Fitting a minibinder to UPF0145 protein QR90_03975

The surface to picture today belongs to UPF0145 protein QR90_03975. The binder covered a stretch of helices rich in leucine, with a piece of strand to one side and several charged side chains nearby. It was a 78-residue minibinder, and it met this surface with its first and fourth helices.

The target sequence: MMITTTNELEGHRVTRPLGVVRGLTVRSRSVLGNLGASLQTILGGNITLYTELAEKARQEAFDLMVQHAQERGANAILAMRYDANEITDGVTEVLAYGTAVVVEPR

The starting binder: SPMERKLRGTVEAMRPYLPRDVHDAVARALEEALAGGDSLDTIEAKLLRALEPLRSRDPITYGTMRDTIEVSAEVLAN

Co-folded model of the target and the binder:
Amino acid sequence: MMITTTNELEGHRVTRPLGVVRGLTVRSRSVLGNLGASLQTILGGNITLYTELAEKARQEAFDLMVQHAQERGANAILAMRYDANEITDGVTEVLAYGTAVVVEPR
Amino acid sequence: SPMERKLRGTVEAMRPYLPRDVHDAVARALEEALAGGDSLDTIEAKLLRALEPLRSRDPITYGTMRDTIEVSAEVLAN
């Protein structure tokens, strides 16, 4: 799966547009905050633990988006973006989305 | 060992956020895996399996705790 944040994939042309694909993860912000502080103490102290937890959520959203594109028969995703929102109090979504396409070399 | 102590601490830190039955299952899975001399990858897999019943009951907490187990295992592997 070739993925880009741009509207084009260099050296390729779109032969079939397949529409919007997305992956979504949802997490508890309050659990992550409190638990992350405890884990920082337990596992050894640097702030990368919070970064690693945030990266897990983004990676899952990304993988779900790729799976969605694969199910559509895509070989590429264009205009890929992340977005993050608070859905309700203390609950955050991480969204990965883009345009699924079939491309071929020019 | 320091890894065993950190794994026990991680599972204990999860207690306030899990139903008693789920936390008991995760804690039991950890102690059985440690007693068996299981590798970190095997310990991780067993903890994730013990967590699985939470998925349908509380999918948001499940996702958060699954990430916690996976990140903790990554940190301990390095």

Every structure and outcome you will hear about was computed, and none has been tested by experiment. Each round edited the best design so far and was compared with it.

We began in the binder's fourth helix, with V to L at position 71. Predicted affinity went up. The valine had rested against the target's L49, E52, L53 and K56; leucine kept all but K56, and its longer reach probably suited the two target leucines. The binder's D67 and E74 also ceased to lie close to the target's like-charged E60 and E52. L71 was carried forward.

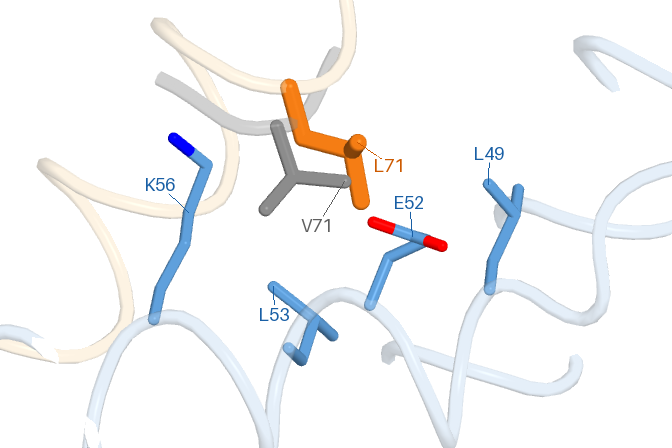
V to L at position 71 beside target L49, E52, L53 and K56, with the old side chain gray, the new one orange and target residues blue. Here and below, any dashes link polar atoms that lie close in one sampled model; the text counts only contacts that most of the models share.

Round two made K to I at position 6, in the first helix. Binding was expected to weaken. Isoleucine touched the target's I42 and L43, just as lysine had, but the binder's L76 lost L43 while its V75 picked up target I47. The cost may have come from that rearrangement, and lysine stayed.

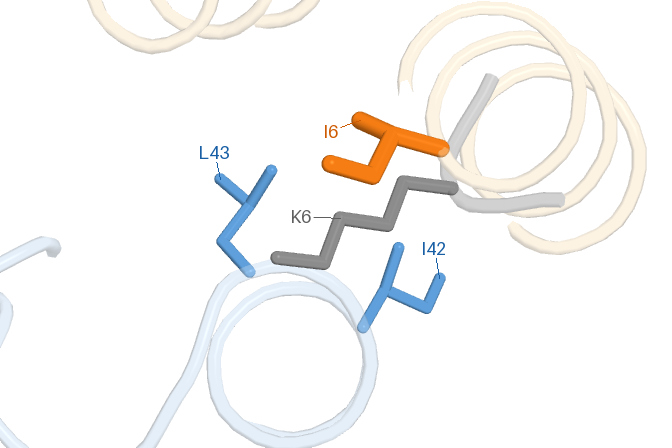
K to I at position 6, with target I42 and L43.

Round three paired K to L at position 6 with I to V at position 60, in the fourth helix. The result was a large predicted loss. Leucine still met the target's I42 and L43, and valine still met V26, R27 and S28. Once more the binder's L76 left L43, and its D67 again lay near target E60. Either edit could have been responsible, and neither was kept.

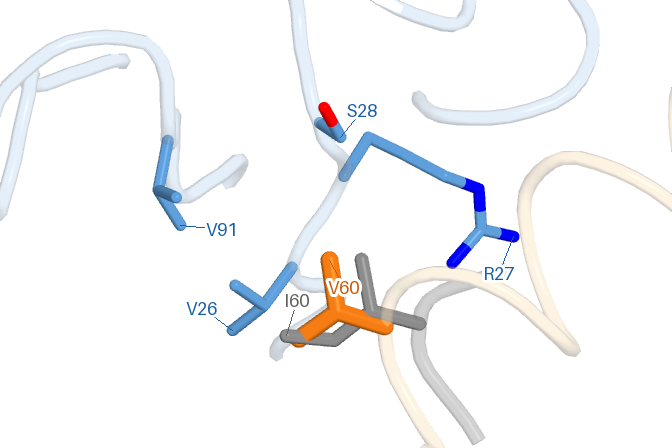
I to V at position 60, with target V26, R27, S28 and V91.

Next came V to I at position 75, near the binder's C-terminus. Predicted affinity stayed about level. The larger side chain kept the target's L43 and added L49, while the binder's K6 lost target I42. The changes may have offset each other, and valine remained.

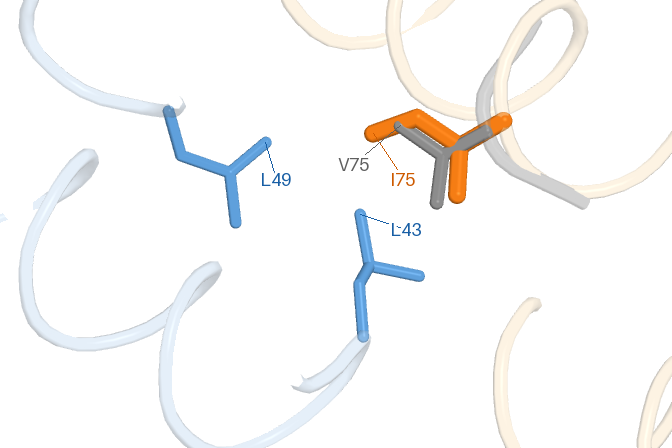
V to I at position 75, with target L43 and L49.

Round five combined Y to V at position 17, in the first helix, with L to Y at position 71. Binding was expected to fall sharply. The binder could no longer be placed on the target with confidence, so there were no new contacts to read. Shrinking the residue that covered target V31 and L35 might have hurt, as might putting a bulky ring against L49 and L53. Both edits were dropped.

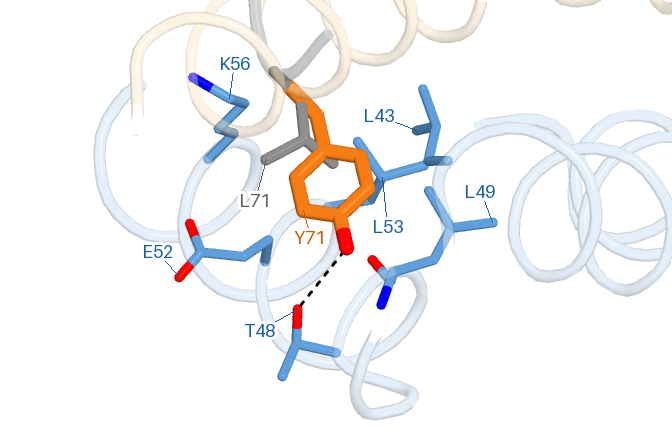
L to Y at position 71, with target residues including L49, E52, L53 and K56.

In round six the edits were R to G at position 66 and L to I at position 76. This variant showed a predicted loss. The binder's arginine had formed a salt bridge with target E60, despite lying near the positive R27, and glycine offered no steady contact. Isoleucine kept target L43, but the binder's K6 and Y17 lost I42 and L35. The missing bridge was one plausible cause, and the pair was set aside.

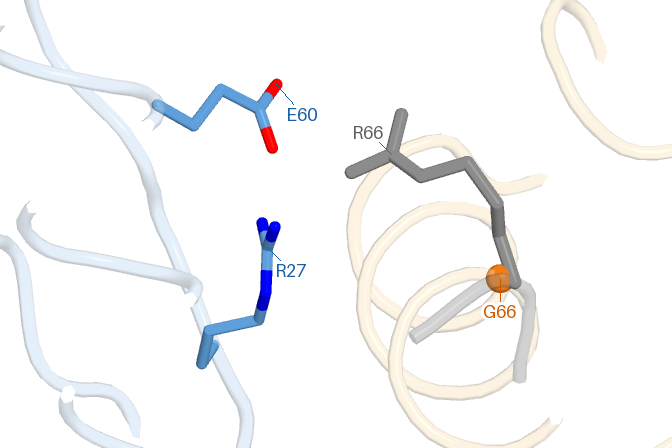
R to G at position 66, with target R27 and E60.

Round seven tried I to L at position 60 with R to Q at position 66. Predicted affinity went down. Leucine kept the target's V26, R27 and S28 and reached V91 as well, but neutral glutamine made no lasting contact. As in round six, the binder's D67 ended up near target E60 with no arginine to compensate. That hinted at a charge problem, though the leucine could have contributed. Neither edit stayed.

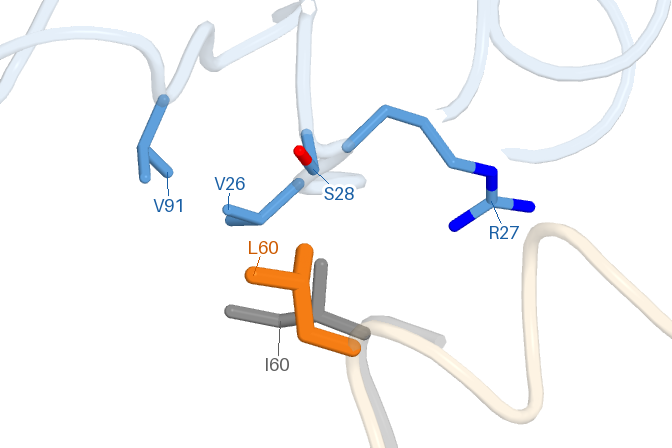
I to L at position 60, with target V26, R27, S28 and V91.

Round eight brought R to N at position 66 and L to N at position 71. The binder was expected to hold far more weakly, and no reliable arrangement of the complex emerged. Asparagine lacks both the charge that paired with target E60 and the greasy surface that met L49 and L53, so two supports may have gone at once. We stayed with the best design so far.

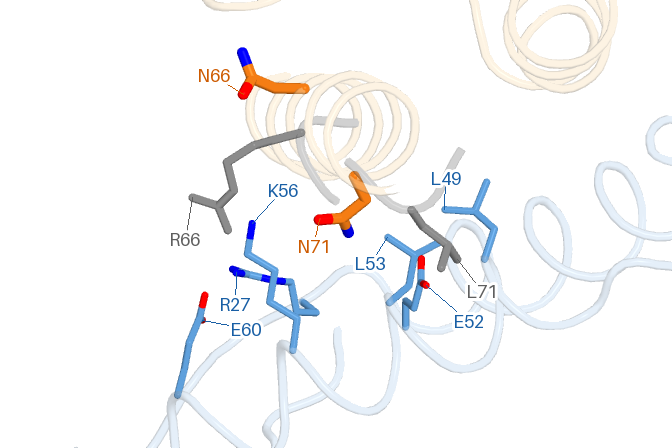
R to N at position 66 and L to N at position 71, with target R27, L49, E52, L53, K56 and E60.

Round nine made Y to L at position 17 and L to M at position 76. The prediction was a large loss of affinity. Leucine met the target's V31 and L35, as tyrosine had, while methionine only grazed L43. Looser packing there, or the loss of tyrosine's broad ring, could have mattered, and both edits were discarded.

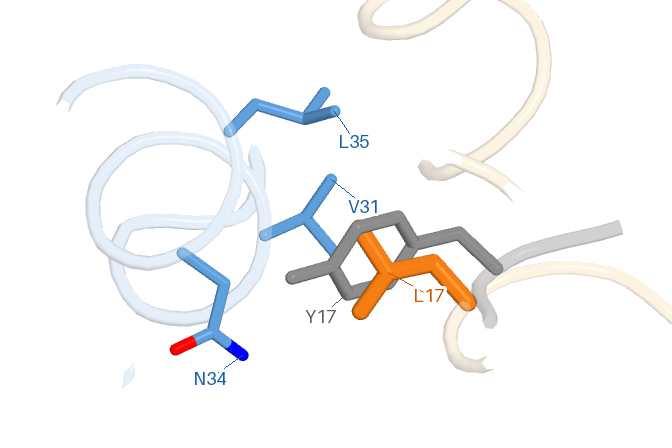
Y to L at position 17, with target V31, N34 and L35.

Round ten took I to K at position 60 and R to F at position 66. Predicted affinity dropped steeply, and the binder's placement became uncertain. Think of the charges: lysine put a positive group where isoleucine had packed against target R27, and phenylalanine could not bridge to target E60. Either might have unsettled the interface, and neither was retained.

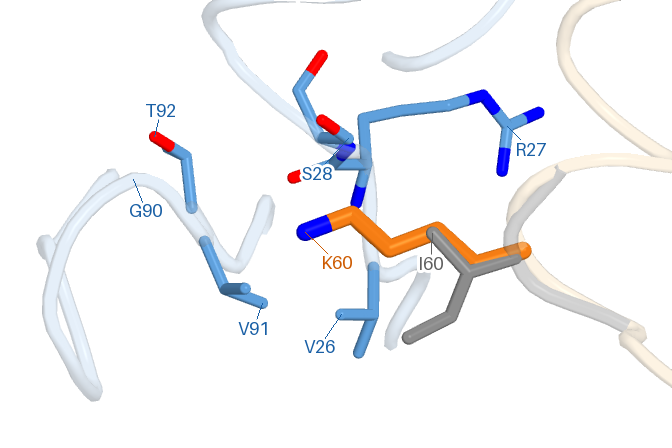
I to K at position 60, laid onto the earlier design's pose, with target residues including V26, R27, S28 and V91.

Round eleven joined T to L at position 10, in the first helix, with T to Y at position 64, in the fourth. Binding was expected to decrease. Tyrosine kept the target's V31 and L32, added R27 and S28, and hydrogen-bonded to the S28 backbone. But the binder's I60 lost R27 and S28, as though displaced, and leucine only brushed target L39 and I42 where threonine had packed against L39. Both threonines stayed.

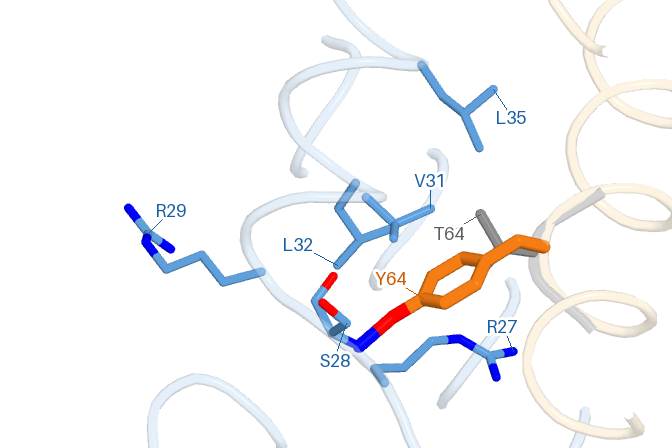
T to Y at position 64, with target residues including R27, S28, V31 and L32.

Round twelve was L to W at position 71. It gave a predicted loss. Tryptophan kept the target's L49, E52 and L53 and extended to L43, but the binder's T68 came away from target L39. The big ring may have propped the helix off the surface, so touching more residues need not mean a better fit. Leucine remained.

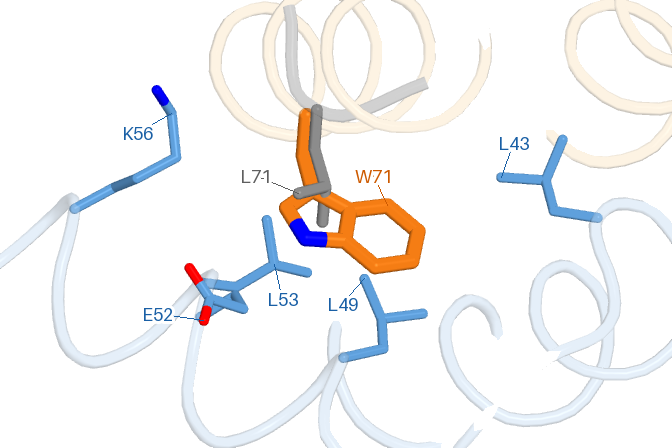
L to W at position 71, with target L43, L49, E52, L53 and K56.

Round thirteen made E to A at position 4, in the first helix, and T to I at position 61, in the fourth. Predicted affinity rose. Position 4 had no steady target contact before or after. Position 61 had none as threonine, but as isoleucine it packed against target V31, while the binder's T64 gave up V31 and its K6 lost I42. The new hydrophobic pairing was an appealing explanation, though it was never isolated. Both edits were carried forward.

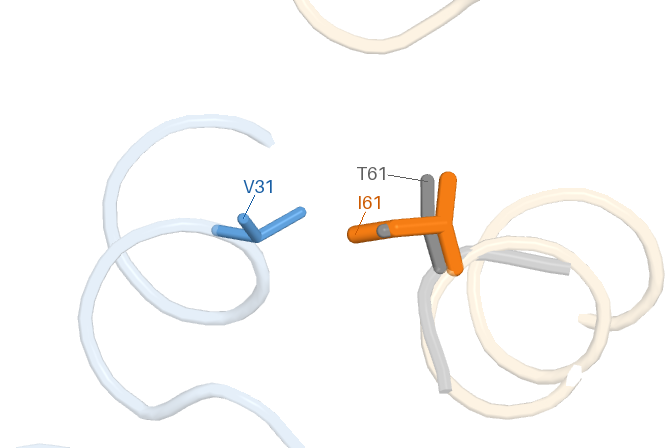
T to I at position 61, with target V31.

Round fourteen combined T to V at position 10 with T to G at position 68, in the fourth helix. Binding was expected to strengthen. Valine kept target L39, trading a hydroxyl for a methyl beside that leucine. Glycine only skimmed L35, L39 and L53, where threonine had packed on the first two, yet the binder's T64 gained packing on V31 and L32. Perhaps removing a side chain let the helix settle closer, though the credit could not be divided. Both edits joined the best design so far.

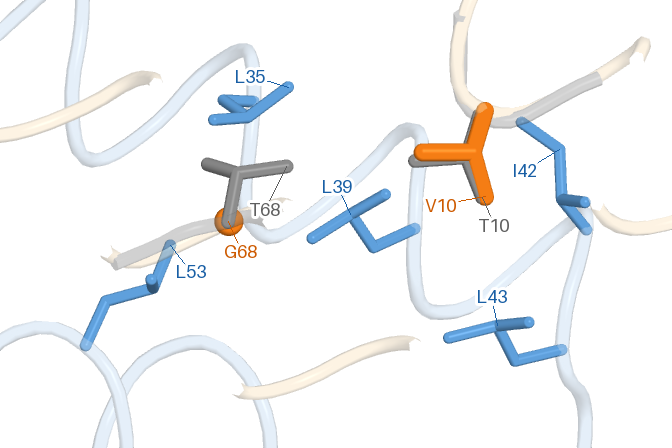
T to V at position 10 and T to G at position 68, with target L35, L39, I42, L43 and L53.

Round fifteen was M to I at position 65, in the fourth helix. The predicted loss was large. Methionine had packed against target L35, and isoleucine hardly reached it. A long, flexible chain apparently suited this spot better than a shorter, branched one, and methionine stayed.

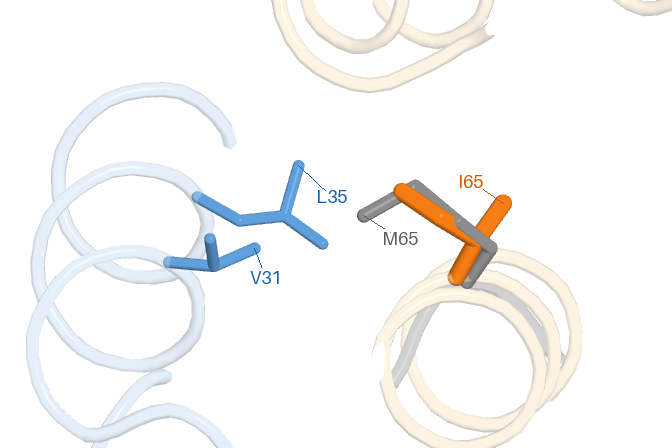
M to I at position 65, with target V31 and L35.

Round sixteen paired K to I at position 6 with L to K at position 71. Predicted affinity fell a long way, leaving no trustworthy model of the complex. The first edit had already been unfavorable alone, in an earlier design. The second brought a charge to the site of target L49 and L53, which may have added to the cost. Neither was kept.

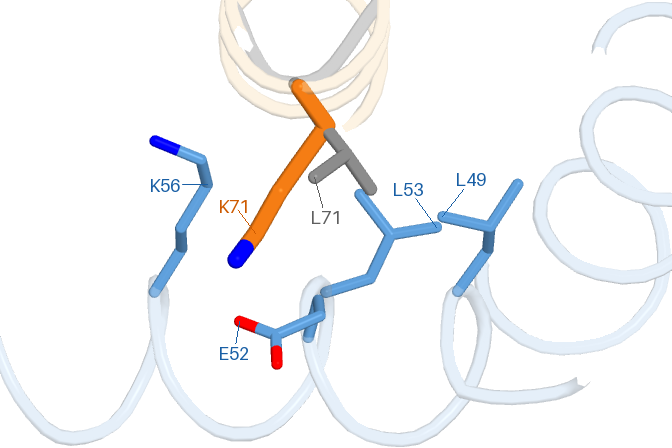
L to K at position 71, laid onto the earlier design's pose, with target L49, E52, L53 and K56.

Round seventeen made E to H at position 74, in the fourth helix. Binding was expected to stay about the same. The glutamate had by then formed a salt bridge with target K56; histidine made no steady contact, while the binder's K6 regained I42. That bridge seemed dispensable, perhaps because the binder's E70 also paired with K56. Glutamate remained.

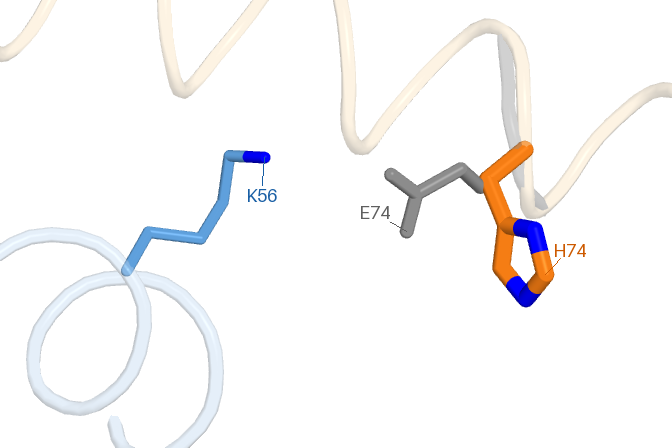
E to H at position 74, with target K56.

Round eighteen tried Y to N at position 17 with S to A at position 72, in the fourth helix. The variant showed a large predicted loss. Asparagine still touched target V31, as tyrosine had, and alanine grazed L43 where serine had grazed both L39 and L43. Such small contact changes did not explain the fall. The edits were dropped.

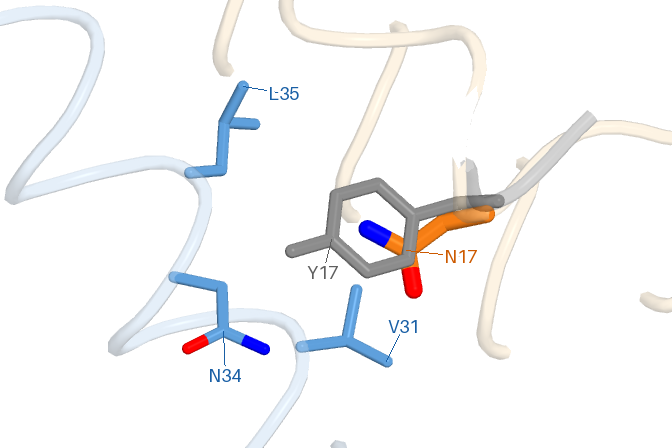
Y to N at position 17, with target V31, N34 and L35.

The overall best was therefore the design from round fourteen, carrying A4, V10, I61, G68 and L71. It was predicted to bind far better than the start, with a confidently modelled interface.

Its sequence: SPMARKLRGVVEAMRPYLPRDVHDAVARALEEALAGGDSLDTIEAKLLRALEPLRSRDPIIYGTMRDGIELSAEVLAN

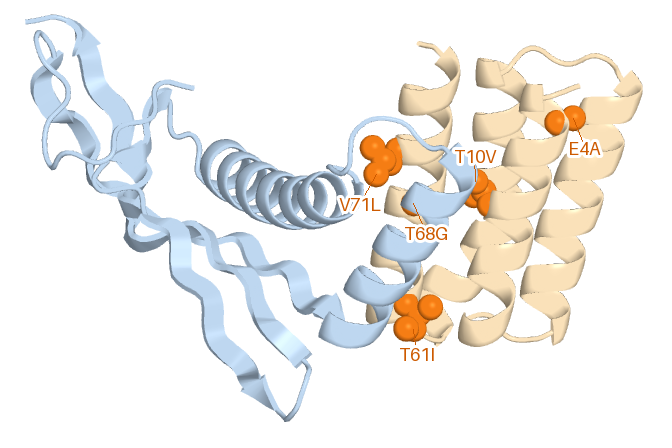
The whole final complex, with the target pale blue, the binder pale orange and the side chains that differ from the start as orange spheres.

So what did this target want? The predictions favored well-fitted hydrophobic side chains, mostly along the binder's fourth helix. The clearest cases were leucine at 71, against target L49 and L53, and methionine at 65, against L35. They also favored isoleucine at 61 by target V31, valine at 10 by L39 and glycine at 68, although each arrived with a partner edit. The binder's I60 covered the target's strand, T64 met V31 and L32, and K6, V75 and L76 gathered around L43.

Among the charges, the favored design paired binder R66 with target E60, D67 with R27, and E70 with K56, while E74 looked replaceable. Every variant lacking R66, Y17 or I60 fared worse, always with a second edit present, so keeping them is prudent though unproven. The predictions argued against isoleucine at 6 or 65 and tryptophan at 71, and more tentatively against polar or charged residues at 71 and extra bulk at 10 or 64.